A tryptophan, the only one in this bacterial DUF1653 domain-containing protein, lay between an isoleucine and a leucine on a strand that paired with a 75-residue minibinder. All structures and effects described here were computed rather than measured, with each effect resting on a model's assessment of the predicted interface.

Target sequence: MKVKKGIYKHFKGHTYKVIGIGRHSESLEEFVVYINTEDENDIWLRPEKMFLENVTKDGETFPRFQFIKED

Starting binder: MSEIDPDDIDNMDLYEVEVIYEDGGVIKRKAAFLYSEDDRLMVASNPYYNYLLKDLKEKGYDGIKSIIIKKLKKR

Here is the predicted structure of the unmutated complex.
Amino acid sequence: MKVKKGIYKHFKGHTYKVIGIGRHSESLEEFVVYINTEDENDIWLRPEKMFLENVTKDGETFPRFQFIKED
Amino acid sequence: MSEIDPDDIDNMDLYEVEVIYEDGGVIKRKAAFLYSEDDRLMVASNPYYNYLLKDLKEKGYDGIKSIIIKKLKKR
Repeated sequence: MKVKKGIYKHFKGHTYKVIGIGRHSESLEEFVVYINTEDENDIWLRPEKMFLENVTKDGETFPRFQFIKED
Repeated sequence: MSEIDPDDIDNMDLYEVEVIYEDGGVIKRKAAFLYSEDDRLMVASNPYYNYLLKDLKEKGYDGIKSIIIKKLKKR
């Protein structure tokens, strides 16, 4: 399962741009590489599995990141 | 999210990040990342120490083919 490049909305409301998938050269674990579209001072890396997982809050389950559009 | 203390650079893990573009362009830079053990979230946010972000802004985010991440130090 692969995260595609594009614009995503985090469940807390911020918008991020996924620029690609990075692979750890020793472990081969894949990380989503993304940047806050409103504040491009940081580069964020998160395991792809965690990027794709759902969040449960107040008995509701929803995606941590929701794809909005290709950029 | 987290604030990075620039005086704590020795407490960050160092990575080498290679970004390969579809047109054959390559950005290869060392980056220091603050690592959160709870979420395995890595953030490089200090512009003084993050030449990777500077190069990415100059070349652009479009046309990236692959990204290779290599850890240079263990804690």

At the start, the binder's third strand made backbone hydrogen bonds to target Ile43 and Leu45, on either side of Trp44, and its fourth strand did likewise with target Arg23 and Ser25. Each variant was made from the best binder so far, the incumbent, and compared with it.

The first variant, valine 43 to arginine with leucine 53 to glycine, was expected to be a stronger binder and became the incumbent. Arg43 kept valine's contact with target Trp44 and added a salt bridge to target Asp42. That charge pairing may have outweighed the packing that Gly53, in the second helix, gave up against target Asn41 and Ile43.

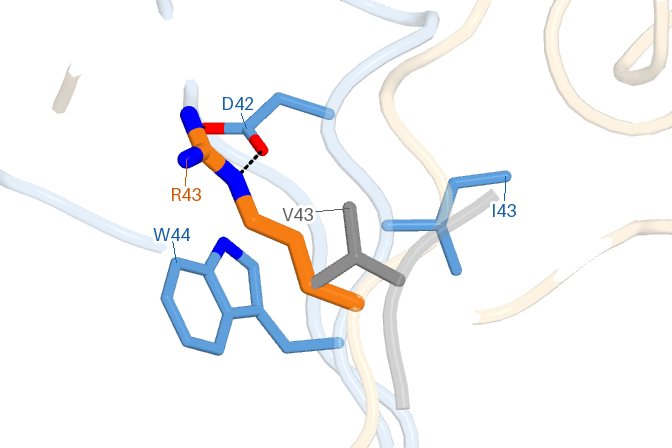
Valine 43 to arginine, with the old side chain gray, the new one orange, and target Asp42, Ile43 and Trp44 blue. Each close-up shows one of several predicted models, with close polar atoms joined by dashes; a bond that most other predictions lack is treated as absent in the text.

Arginine 43 to isoleucine with isoleucine 69 to valine was expected to hurt badly. The bridge to target Asp42 disappeared. On the fourth strand, the shorter Val69 kept its backbone pairing but no longer reached target Gly22 or Phe31. Either loss could have mattered.

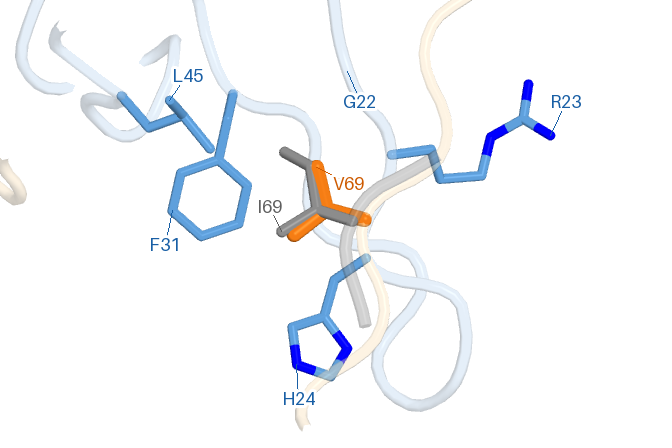
Isoleucine 69 to valine, near target Gly22, Phe31 and Leu45.

Combining methionine 42 to serine with isoleucine 69 to valine was expected to give a much weaker binder. Met42 had rested against target Phe31 and Leu45, whereas serine only grazed target Trp44. With Val69 also short of Phe31, this hydrophobic patch was probably left poorly covered.

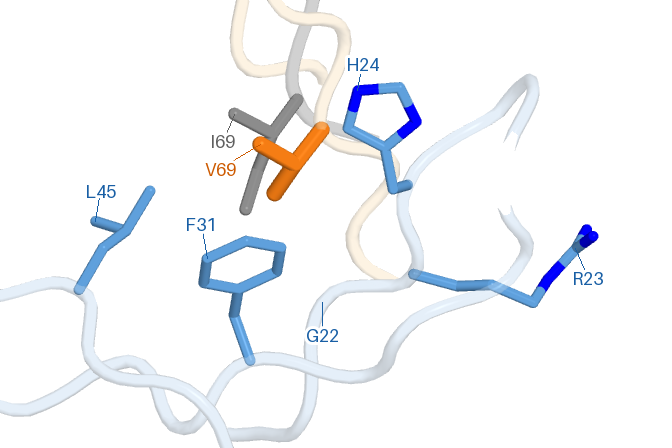
Isoleucine 69 to valine, with target His24, Phe31 and Leu45.

Glycine 53 to methionine with tyrosine 61 to glutamate was expected to hurt greatly. The variant could not be placed reliably, so its contacts were unknown. The loop residue Tyr61 had covered target Lys17, Ile19 and Ile35, a largely nonpolar surface that a carboxylate might suit poorly.

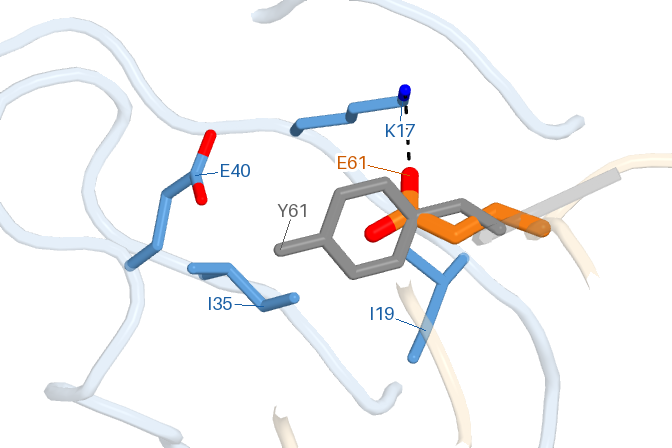
Tyrosine 61 to glutamate, near target Lys17, Ile19 and Ile35.

Valine 17 to isoleucine and methionine 42 to leucine were together expected to help, and both were carried forward. Leu42 retained the packing and backbone bond with target Leu45 but lost target Phe31. Ile17, on the first strand, now brushed that same leucine, and binder Ile69 gained target His24. A snugger fit was plausible, though the contacts did not establish it.

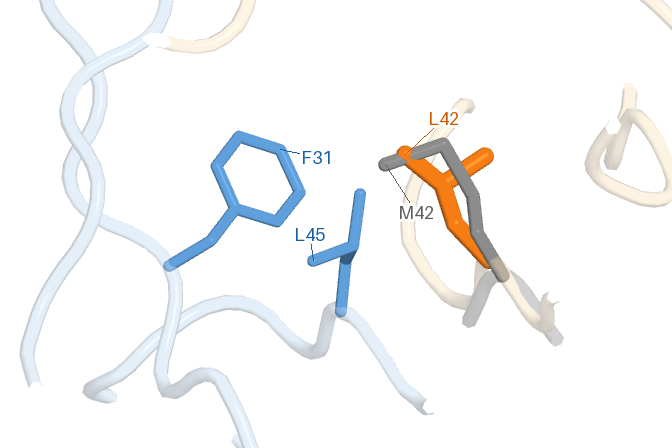
Methionine 42 to leucine, beside target Phe31 and Leu45.

With leucine 42 to glycine and tyrosine 61 to histidine, the binder was expected to be weaker. His61 preserved tyrosine's packing and added a hydrogen bond to target Lys17. The likelier cause was Gly42, which lost both the packing and the backbone bond with target Leu45.

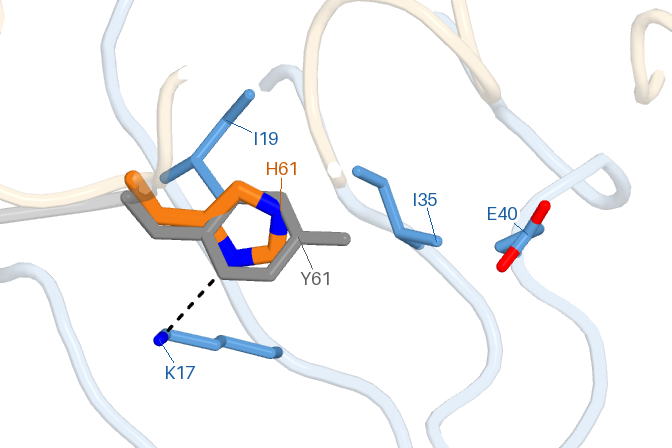
Tyrosine 61 to histidine, near target Lys17, Ile19 and Ile35.

Arginine 40 to glycine with leucine 41 to serine was expected to make little difference, and the incumbent stayed. Position 40 let go of target Pro47 and Met50, while position 41 lost target Trp44 and nearly lost Arg46. Packing at this end of the third strand therefore seemed dispensable.

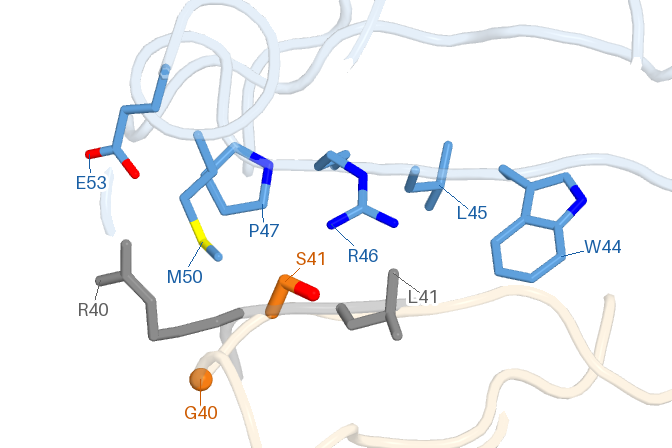
Leucine 41 to serine and arginine 40 to glycine, with target Trp44, Arg46, Pro47 and Met50.

The variant carrying serine 36 to asparagine and leucine 41 to serine was expected to be a stronger binder, and it replaced the incumbent. Position 36 had no lasting target contact before or after, and Ser41 lay against target Trp44 and Arg46 as leucine had. The contacts did not explain the gain.

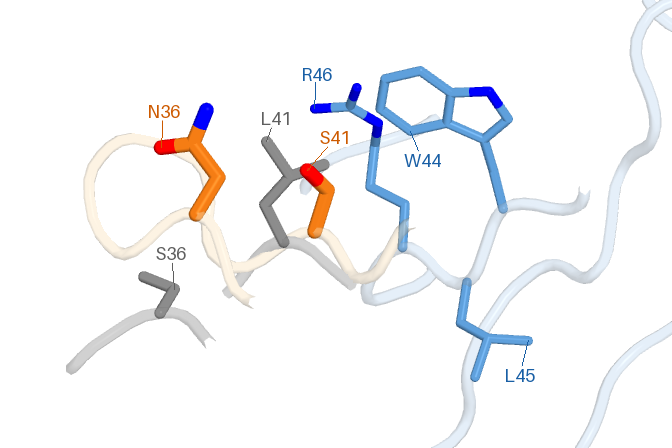
Leucine 41 to serine and serine 36 to asparagine, with target Trp44, Leu45 and Arg46.

Serine 41 to glutamate with serine 45 to tyrosine was expected to hurt. Glu41 formed a salt bridge to target Arg46, but binder Asp39 lost its own, so one bridge merely replaced another. Tyr45 also gave up serine's contact with target Asp42, which may have tipped the balance.

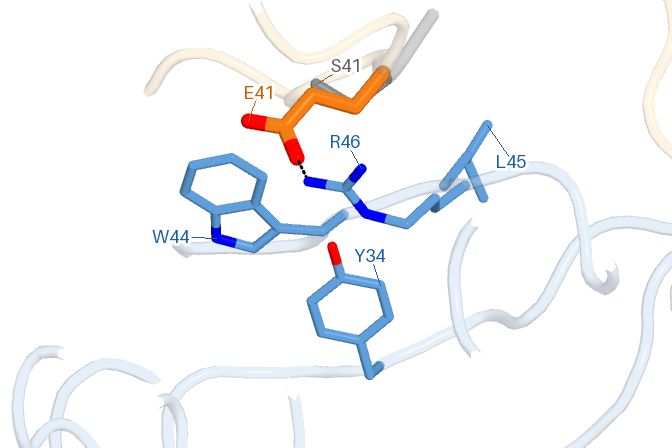
Serine 41 to glutamate, near target Trp44 and Arg46.

Two reversions, leucine 42 to methionine and arginine 43 to valine, were expected to yield a weaker binder. Met42 regained target Phe31, but Val43 could not bridge to target Asp42, and binder Arg40 lost its bridge to target Glu29. The added packing apparently did not compensate.

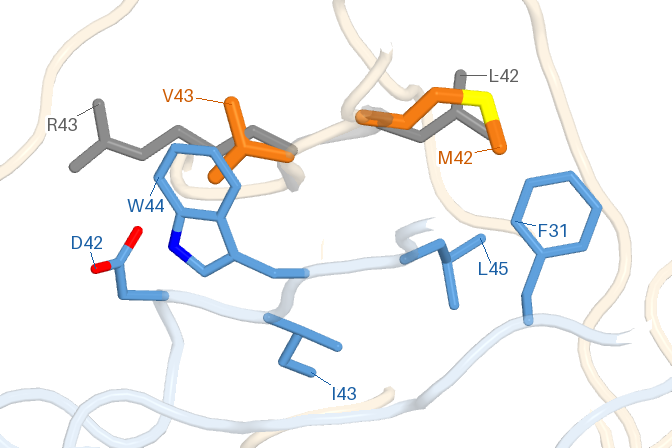
Leucine 42 to methionine and arginine 43 to valine, with target Phe31, Asp42, Trp44 and Leu45.

Alanine 44 to valine with lysine 73 to histidine was expected to leave binding about the same, and neither was kept. Val44 held its backbone bond and added packing on target Asp42 and Ile43, while His73 hydrogen-bonded to target Glu26. The extra contacts brought no evident benefit.

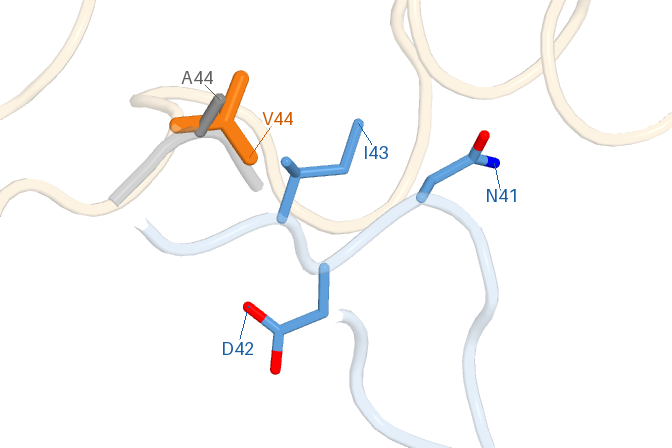
Alanine 44 to valine, beside target Asn41, Asp42 and Ile43.

A much weaker binder was expected from isoleucine 64 to leucine with isoleucine 69 to glutamine. Leu64 stayed on target Ile19 but lost a backbone hydrogen bond to target Lys5. Gln69 kept the strand pairing, yet placed a polar amide against target Phe31 and Leu45, where shedding water was probably costly.

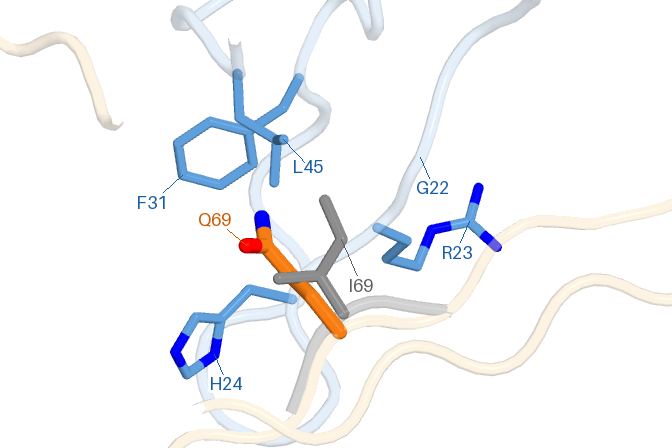
Isoleucine 69 to glutamine, with target Arg23, His24, Phe31 and Leu45.

Leucine 42 to phenylalanine with isoleucine 67 to arginine was expected to hurt severely, and no trustworthy arrangement emerged. Ile67 had lain across target Ile19 through Gly22 and Val33, a surface with no acidic side chain to offset arginine's charge. Phenylalanine may also have crowded target Leu45.

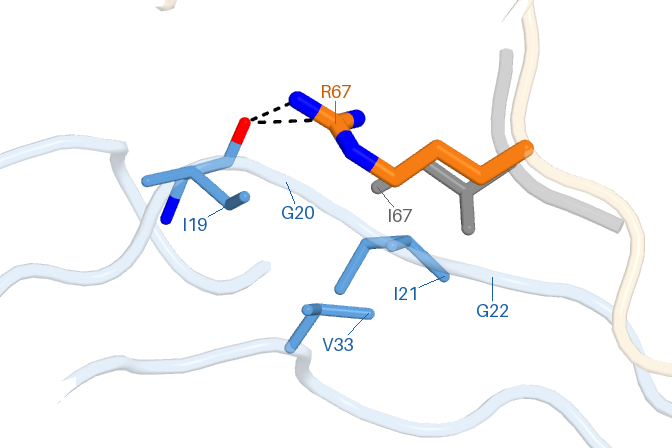
Isoleucine 67 to arginine, near target Ile19, Gly20, Ile21, Gly22 and Val33.

The pairing of leucine 42 to arginine and isoleucine 69 to threonine was expected to make a far weaker binder. Both positions kept their backbone bonds, but Thr69 lost all of isoleucine's packing, and Arg42 brought a charge alongside target Leu45. Strand pairing alone appeared insufficient.

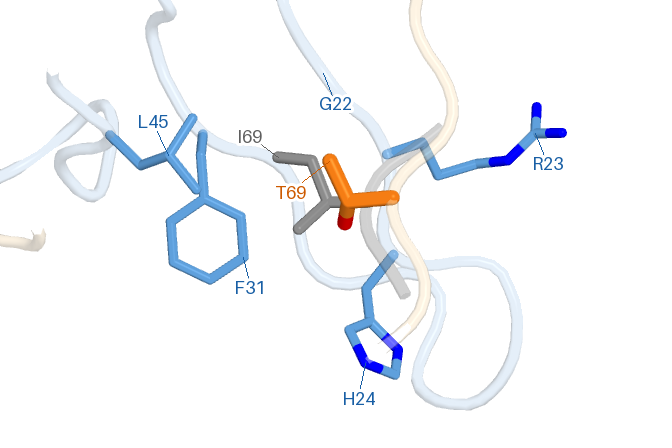
Isoleucine 69 to threonine, with target Gly22, His24, Phe31 and Leu45.

Aspartate 38 to phenylalanine with aspartate 39 to glutamate was expected neither to help nor to hurt, and was not retained. Position 39 traded a salt bridge with target Arg46 for one with target Arg64 and reached target His10 and Trp44, while position 38 remained peripheral. This loop seemed to have comparable alternatives.

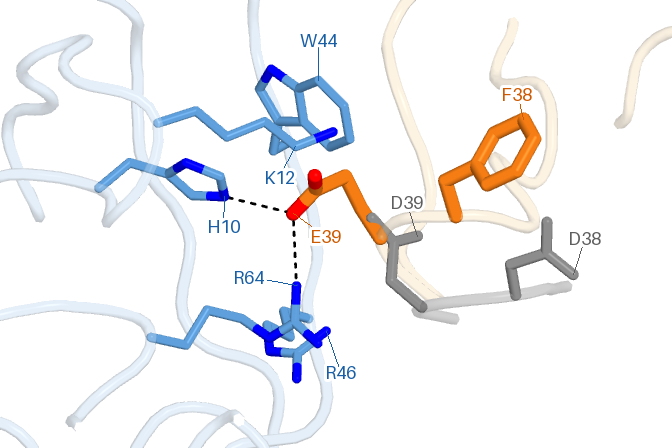
Aspartate 39 to glutamate and aspartate 38 to phenylalanine, with the old binder laid onto the new pose near target His10, Trp44, Arg46 and Arg64.

Leucine 56 to histidine with isoleucine 69 to lysine was expected to hurt greatly, and the binder's placement became uncertain. Leu56 had touched target Ile19, and Ile69 had covered target Phe31 and Leu45. Polar or charged replacements presumably matched these greasy surfaces poorly.

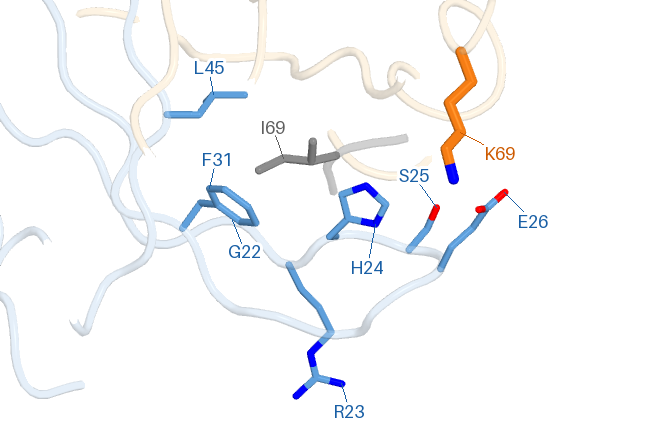
Isoleucine 69 to lysine, with the variant laid onto the earlier pose near target His24, Phe31 and Leu45.

Essentially unchanged binding was expected from tyrosine 21 to phenylalanine with proline 47 to lysine, so the incumbent stood. Position 21 made no steady target contact in either form, and Lys47 lost only proline's glancing touch on target Asn41. Little seemed to depend on either side chain.

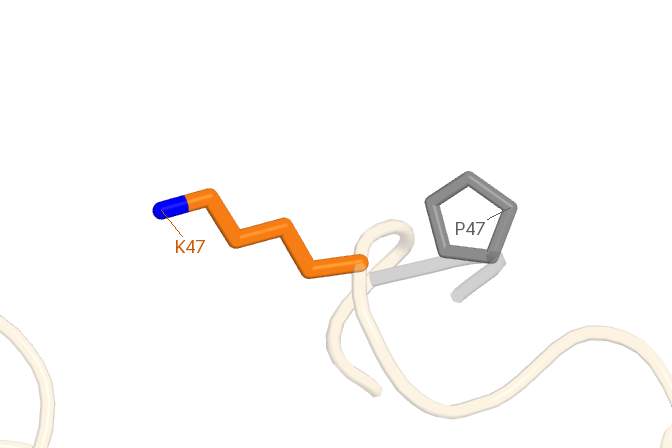
Proline 47 to lysine, with the old binder laid onto the new pose and no target residue close enough to draw.

Arginine 43 to valine with glycine 53 to valine was expected to produce a much weaker binder. Val53 restored packing on target Asn41 and Ile43, but the salt bridges to target Asp42 and Glu29 went, as did binder Asn50's hydrogen bond to target Asn41. A branched residue in the helix may have compounded the loss of arginine.

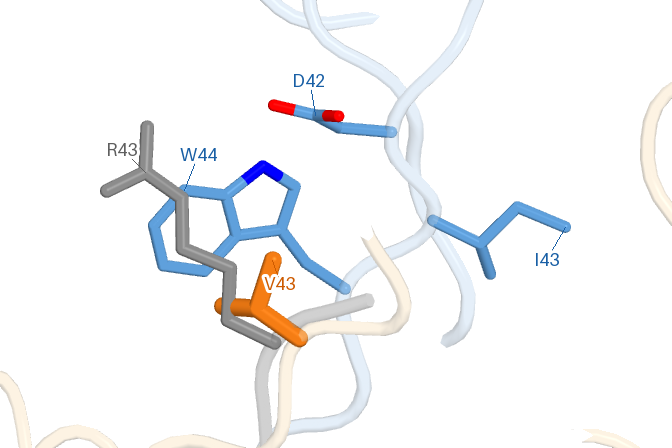
Arginine 43 to valine, beside target Asp42, Ile43 and Trp44.

Arginine 40 to tyrosine with arginine 43 to isoleucine was expected to hurt badly. The new residues still touched target Met50 and Trp44, respectively, but neither could bridge to target Glu29 or Asp42. Since removing Arg40 had been tolerated earlier, position 43 was the likelier cause.

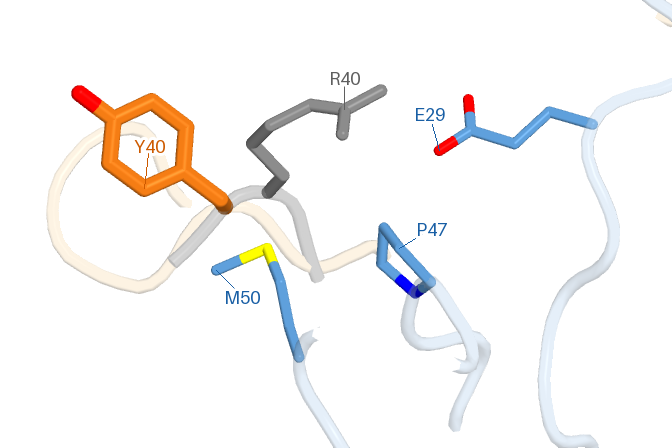
Arginine 40 to tyrosine, near target Glu29, Pro47 and Met50.

The best design overall carried valine 17 to isoleucine, serine 36 to asparagine, leucine 41 to serine, methionine 42 to leucine, valine 43 to arginine and leucine 53 to glycine. It was expected to be a far stronger binder than the start, and its interface was predicted with confidence.

Final binder: MSEIDPDDIDNMDLYEIEVIYEDGGVIKRKAAFLYNEDDRSLRASNPYYNYLGKDLKEKGYDGIKSIIIKKLKKR

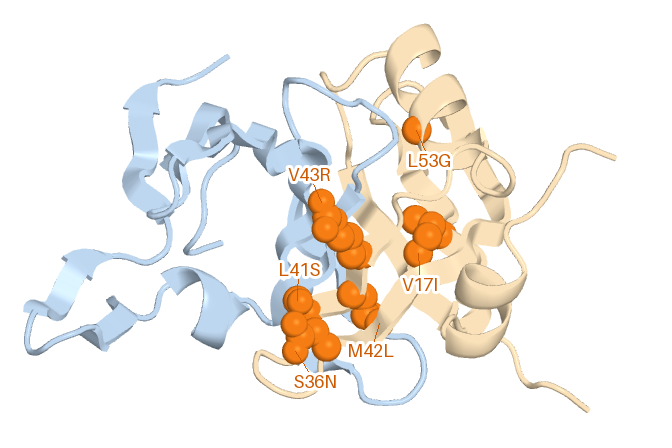
The final complex, with the target pale blue, the binder pale orange and the side chains that differ from the start as orange spheres.

Because edits always came in pairs, preferences at single positions remained inferences. The predictions favored two binder strands paired with the target's backbone and backed by aliphatic side chains: Leu42 on target Leu45, Ile69 on target Phe31 and Leu45, and Ile67 over target Ile19 through Gly22. They also favored arginine at binder position 43, bridging to target Asp42 beside Trp44, and, more tentatively, a ring at 61 over target Ile19 and Ile35 and glycine at 53. Binder positions 38 to 40 were more forgiving. The predictions argued against replacing Arg43 with a hydrophobic residue, shortening Ile69, putting polar or charged groups at 67 or 69, and making position 42 tiny, charged or aromatic.